# Substitutions in a minibinder against an extradiol dioxygenase domain protein

Our target was an Actinomycetota protein containing an extradiol ring-cleavage dioxygenase class III enzyme subunit B domain.

Target sequence: MADRMPVLYLSHGAPPLADDPTWTRELAGWSADLPRPKAILVVSAHWEEAPLSIGATTTVPLVYDFWGFPERYYRVTYPAPGAPDLAAKVERLLRSTTTPVHRDPTRGLDHGAYVPLVEMFPSADIPVLQVSMPSLDPTELFDLGRKLAPLRDEGVLVIGSGFFTHNLSAMRTGVDGPPPSWSAEFDHWGAETLAAGDVDAVLDFENKAPGASLAHPRTEHFAPLFVALGAQTTGPTPRTVIDGYWFGLAKRSLQLD

Starting minibinder, 63 residues: MKKSEKLKKKLEQIDGLSEDIIEKIVKAFDSGEEDLVEKIRELLKDNEEAYIFVIFFLHKLFE

Computed backbone of the complex, before any changes:
Amino acid sequence: MADRMPVLYLSHGAPPLADDPTWTRELAGWSADLPRPKAILVVSAHWEEAPLSIGATTTVPLVYDFWGFPERYYRVTYPAPGAPDLAAKVERLLRSTTTPVHRDPTRGLDHGAYVPLVEMFPSADIPVLQVSMPSLDPTELFDLGRKLAPLRDEGVLVIGSGFFTHNLSAMRTGVDGPPPSWSAEFDHWGAETLAAGDVDAVLDFENKAPGASLAHPRTEHFAPLFVALGAQTTGPTPRTVIDGYWFGLAKRSLQLD
Amino acid sequence: MKKSEKLKKKLEQIDGLSEDIIEKIVKAFDSGEEDLVEKIRELLKDNEEAYIFVIFFLHKLFE
């Protein structure tokens, strides 16, 4: 029995990524190798809100935060139990002094949470909570992760959910086609830098990484990685569990022990 | 560059997409038709990958 849960960073993909049988198999295999969590905490690229907000603690409708995709993506359900006990723990950990923590009792799971969770925990029987990113500042998000780290000792799987490179304007046709050079170069840099344990360089990626401005014209999909790195606190260098590309976007996903 | 010109350039990157279909999509976009997404869905009904690709690009154009 593991006493401490790992932390994950997921390249979650928009709902159509779940049509890729390689990706869905990789997620299912990944979850099968994890200790079973008592609860799951997700920080998603798709929820920015300041002050930090805690989502619904009961089962509420999903947030379909996309439009125009085939009808099947709007029929996806994930009726996971809410996590009211986890919400209370998060409030205590984050209500340190000066920054309020808000509740949004009607905010359901967005696709950054439910798309990978459908594949990883299809029975939808583990309580799930989302919290917002209150800013995109790397140091603030790393610190947020450090404050959440004690949850790992209480059976909580902490997930930062984004996409390792994310530029919708620069996606390439062909789901399995070769990636553009900016995506491949950023992905390679990220993999090498993470393998070297150079957290400071990852936090400073806008100044350090090749192709950073094309890989992340806005940083919200990379930013959940900063929360994940903070929640690890110390440990071995992150392990890549999923790599590769989807419409030219790098889908690197990591386990932090 | 105008959004319709950006859209046209993006559509031209799709292998096998005919010029006729590209022009119809751009025309529907320029006309401001309320049923744009439905027209694109019909025009690309036999190429769902292309349809999904176009919808992603439209999300960016309408931001």

Every structure and every change in binding here was predicted by computer, and none was measured.

## F56Y

We began on the binder's fourth helix, adding a hydroxyl to Phe56. Its ring sat among the target's Ala14, Pro16, Phe69, Met171 and Trp246.

Computed binding went down. Tyrosine hydrogen-bonded to the Ala14 backbone and reached target Leu168, but lost Pro16. This greasy pocket probably had little use for a larger, more polar ring.

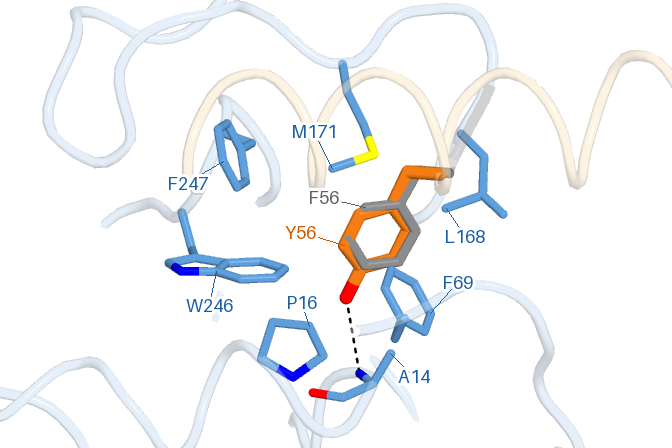
F56Y, with the old side chain in gray, the new one in orange, and target residues including Ala14, Phe69 and Trp246 in blue. Dashes in these pictures mark polar contacts in a single prediction; the text follows the consensus of the predictions, so the two can differ.

## I55H

Next door, binder Ile55 lay against the target's Gly68 and Phe69, and this candidate made it histidine.

It ranked far below the starting design. The binder could not be placed reliably, so I can only suggest that a polar ring was a poor match for a snug, nonpolar contact.

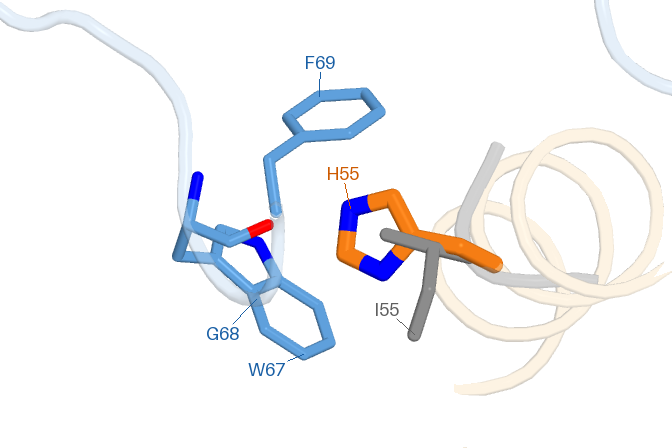
I55H beside target Trp67, Gly68 and Phe69.

## E49M

Methionine replaced binder Glu49, which hydrogen-bonded to the target backbone at Gly174 and Val175 and rested against Phe247.

The substitution was computed to be unfavorable. Methionine retained only the Phe247 contact. Binder Glu48 was no longer near the like charge of target Asp19, but the lost hydrogen bonds apparently mattered more.

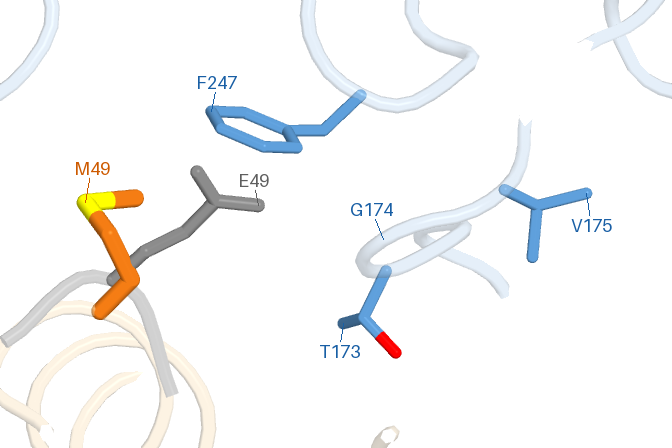
E49M with target Gly174, Val175 and Phe247.

## K60M

Near the end of the same helix, binder Lys60 touched the target's Ser169. Here it became methionine.

The candidate ranked about level with the start and was not kept. Methionine reached target Leu168 as well as Ser169, so an added contact alone did not guarantee a predicted gain.

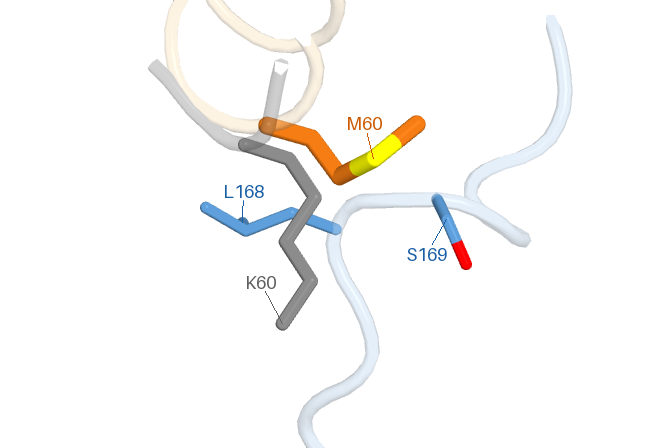
K60M with target Leu168 and Ser169.

## E49Y

Back at binder Glu49, tyrosine took the place of the carboxylate that held the target's Gly174 and Val175 backbone.

This design was predicted to bind worse. The ring only grazed target Phe247, and the hydrogen bonds were gone. As with methionine, the likely cost was letting go of that loop.

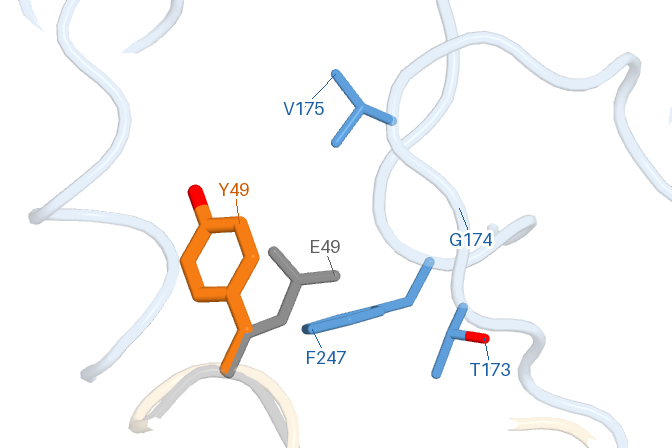
E49Y near target Gly174, Val175 and Phe247.

## F62Y

Phe62, near the binder's C-terminus, leaned on the target's Trp67. What did a change to tyrosine do here?

Computed binding was essentially unchanged, and phenylalanine stayed. Tyrosine met the same tryptophan, which suggested that the ring made the contact and the hydroxyl added little.

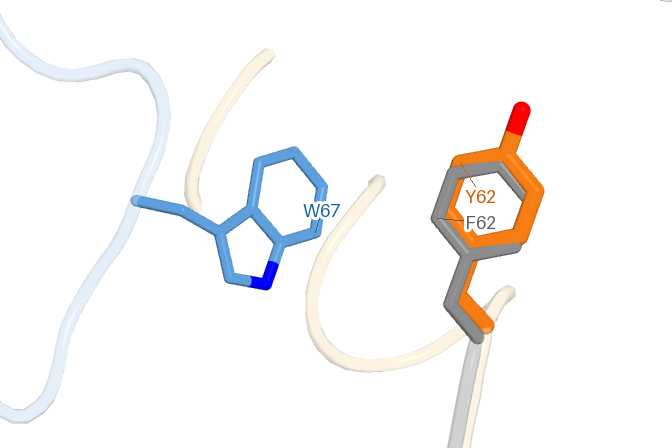
F62Y beside target Trp67.

## V37L

From the binder's third helix, Val37 also touched target Trp67. This candidate lengthened it to leucine.

It scored about the same as the start and was set aside. Leucine kept the contact and found no new partner.

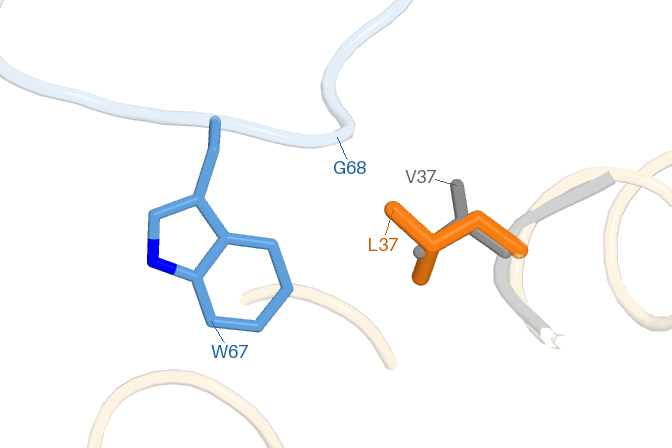
V37L with target Trp67 and Gly68.

## H59R

On the fourth helix, binder His59 hydrogen-bonded to the backbone of target Trp67 and nestled against that residue and Phe69. It was changed to arginine.

The candidate ranked lower. Arginine still touched Trp67, but lost the hydrogen bond and Phe69. A long, flexible chain presumably could not reproduce the geometry of the compact ring.

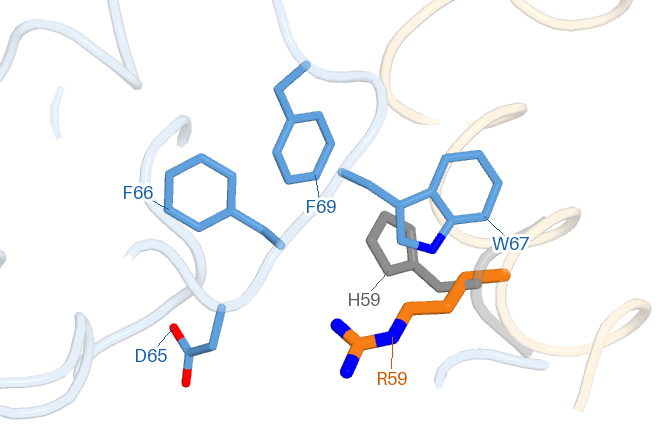
H59R with target Phe66, Trp67 and Phe69.

## I55F

Binder Ile55, the residue against target Gly68 and Phe69, now became phenylalanine.

Computed binding went down sharply, with no trustworthy bound arrangement to inspect. Since a nonpolar ring fared as badly as histidine, polarity alone seemed an insufficient explanation. The site probably needed isoleucine's smaller, branched shape.

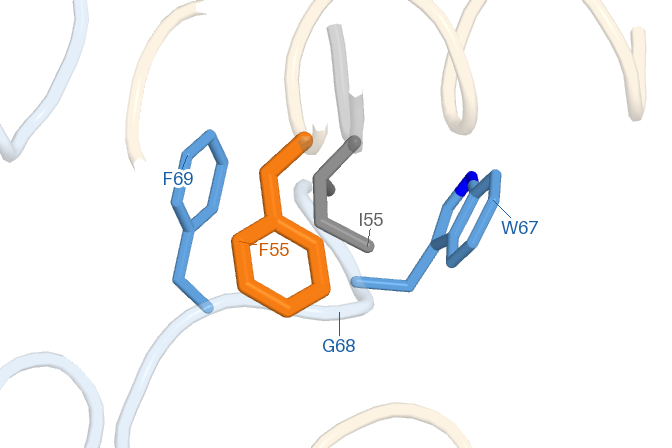
I55F beside target Trp67, Gly68 and Phe69.

## F53Q

Glutamine replaced binder Phe53, whose ring lay across the target's Met171, Arg172, Thr173 and Phe247.

This candidate scored far below the start, and its position on the target was uncertain. My inference is that a flexible amide could not supply the broad nonpolar face that bridged those loops.

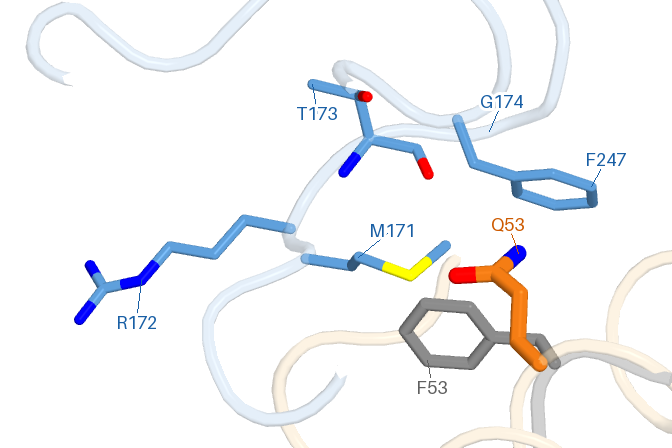
F53Q with target Met171, Arg172, Thr173 and Phe247.

## E48W

Binder Glu48 had mixed surroundings on the target: a salt bridge with Arg72, contact with Pro70, and the like charge of Asp19 nearby. It became tryptophan.

The design was predicted to bind worse. Tryptophan merely brushed target Asp19, Arg72 and Tyr73. Removing the repulsion apparently did not repay the loss of the salt bridge and the proline contact.

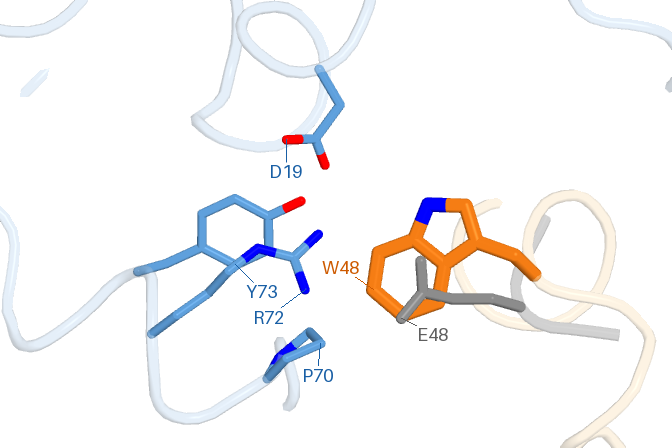
E48W among target Asp19, Pro70, Arg72 and Tyr73.

## H59V

Valine was tried in place of binder His59, which touched target Phe69 and bonded to the Trp67 backbone.

The substitution was computed to be strongly unfavorable, and no dependable complex emerged. Valine's short side chain offered no hydrogen bond, and it may have lost even the Trp67 contact that arginine preserved.

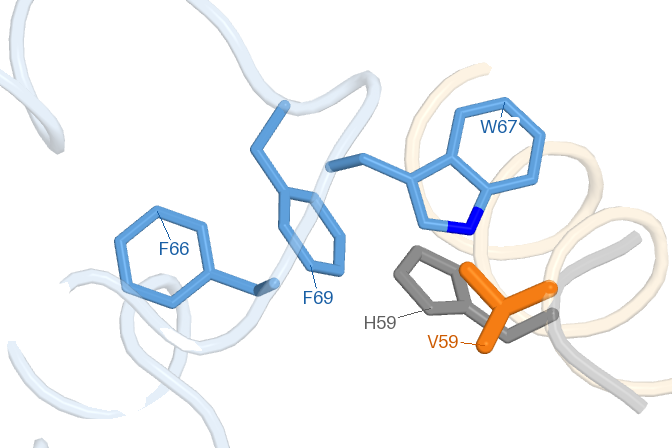
H59V near target Phe66, Trp67 and Phe69.

## V37I

Binder Val37, beside target Trp67, gained a carbon to become isoleucine.

The ranking hardly moved, so the start remained the best design so far. Isoleucine touched Trp67 as valine and leucine had, suggesting a position tolerant of aliphatic side chains.

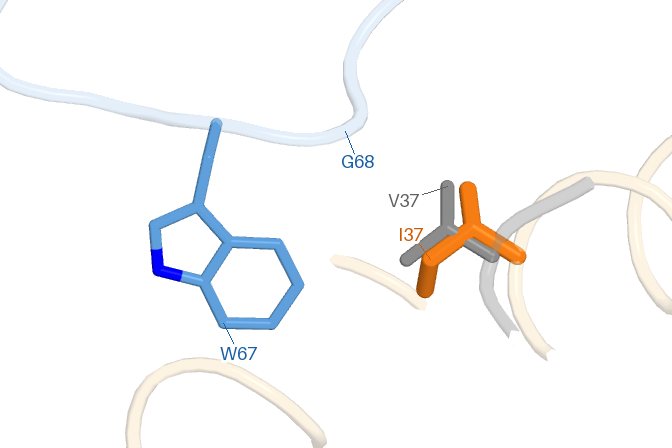
V37I with target Trp67 and Gly68.

## F56L

Leucine replaced binder Phe56 in the pocket lined by the target's Ala14, Pro16, Phe69, Met171 and Trp246.

Computed binding went up, and this became the best design so far. Leucine gave up Ala14 and Pro16, kept the others and gained target Phe247, while binder Ile52 lost touch with Phe69. Together with the tyrosine result, this suggested that a smaller nonpolar side chain settled more comfortably here.

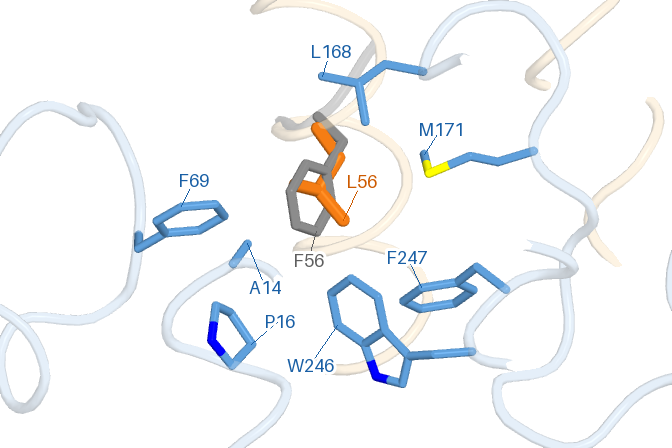
F56L among target Phe69, Met171, Trp246 and Phe247.

## K10R

With Leu56 in place, we moved to the binder's first helix. Lys10, which hydrogen-bonded to the backbone of target Ser169 and Met171, became arginine.

The candidate scored above the best design so far and was carried forward. Arginine kept only the bond to Met171. Elsewhere, binder Ile52 gained target Phe247, and binder Glu48 lost target Pro70. These contacts did not clearly explain the gain.

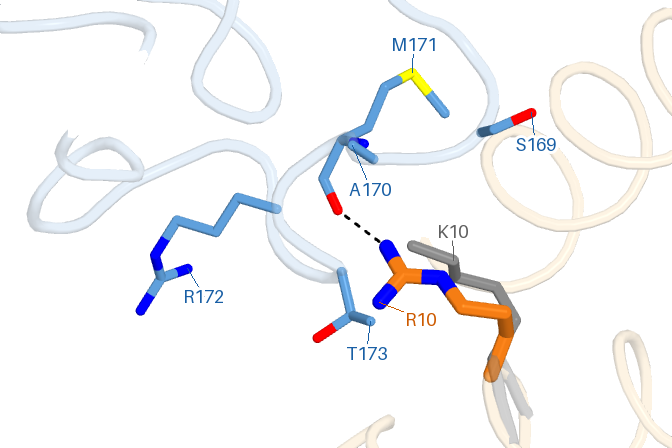
K10R beside the target loop from Ser169 to Thr173.

## Y51F

In the K10R+F56L design, Tyr51 on the fourth helix hydrogen-bonded to the backbone of target Gly68 and rested on Pro70. Phenylalanine removed its hydroxyl.

This ranked lower, and tyrosine stayed. The ring still met Pro70, pointing to the missing hydrogen bond as the likely cost.

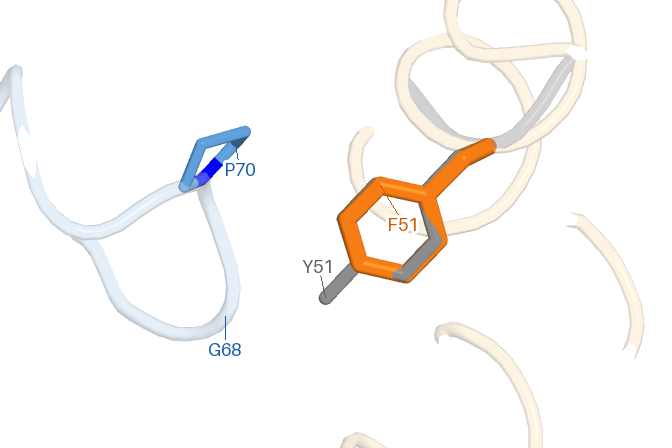
Y51F with target Gly68 and Pro70.

## K60Y

Again starting from K10R+F56L, tyrosine replaced binder Lys60, which touched target Ser169.

The candidate was predicted to bind better, and the substitution was kept. Tyrosine contacted target Leu168 and Ser169. Methionine had reached the same residues without benefit, so perhaps a rigid ring covered them better, although the two were tried in different backgrounds.

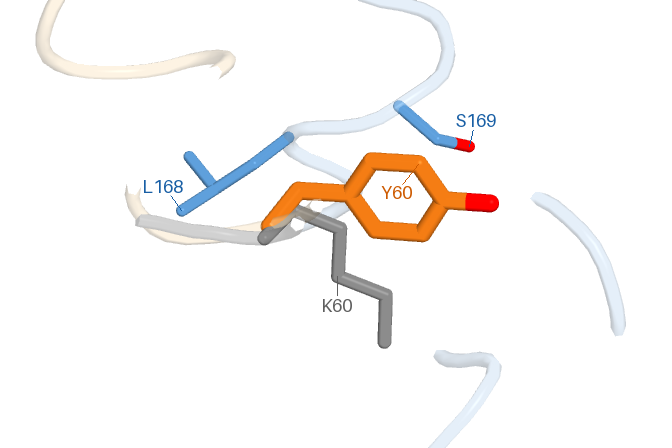
K60Y with target Leu168 and Ser169.

## K10R+F56L+K60Y

The best design overall carried these three substitutions. It ranked far higher than the start, and its interface was predicted with confidence.

Final sequence: MKKSEKLKKRLEQIDGLSEDIIEKIVKAFDSGEEDLVEKIRELLKDNEEAYIFVILFLHYLFE

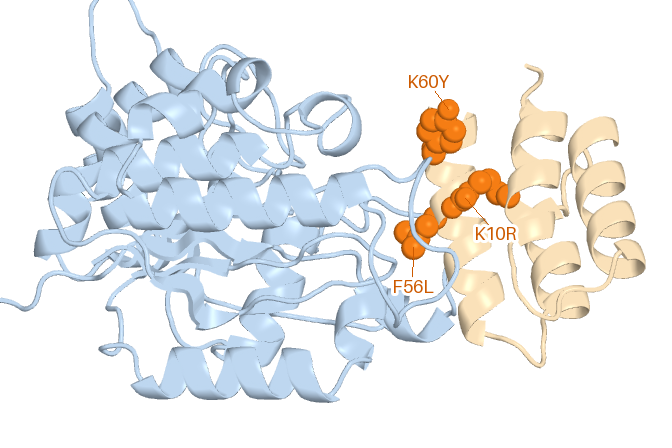
The final complex, with the target in pale blue, the binder in pale orange and the K10R+F56L+K60Y side chains as orange spheres.

So what did this target want from a binder? The predictions favored a helix laying well-fitted nonpolar side chains against the target's loops: Phe53 across Met171 to Thr173 and Phe247, Ile55 against Gly68 and Phe69, and Leu56 in the pocket by Trp246.

Around that core, they favored polar groups that held the target's backbone. The binder's Glu49 bonded to Val175, Tyr51 to Gly68, His59 to Trp67 and Arg10 to Met171, while Glu48 paired with the charge of Arg72. Tyrosine was preferred at binder position 60, whereas positions 37 and 62 accepted similar side chains without predicted gain.

The changes to avoid most, by these predictions, were rings at binder position 55, glutamine at 53 and valine at 59. Tyrosine at 56 carried a smaller computed cost, as did giving up the polar contacts at 48, 49 and 51, or trading His59 for arginine.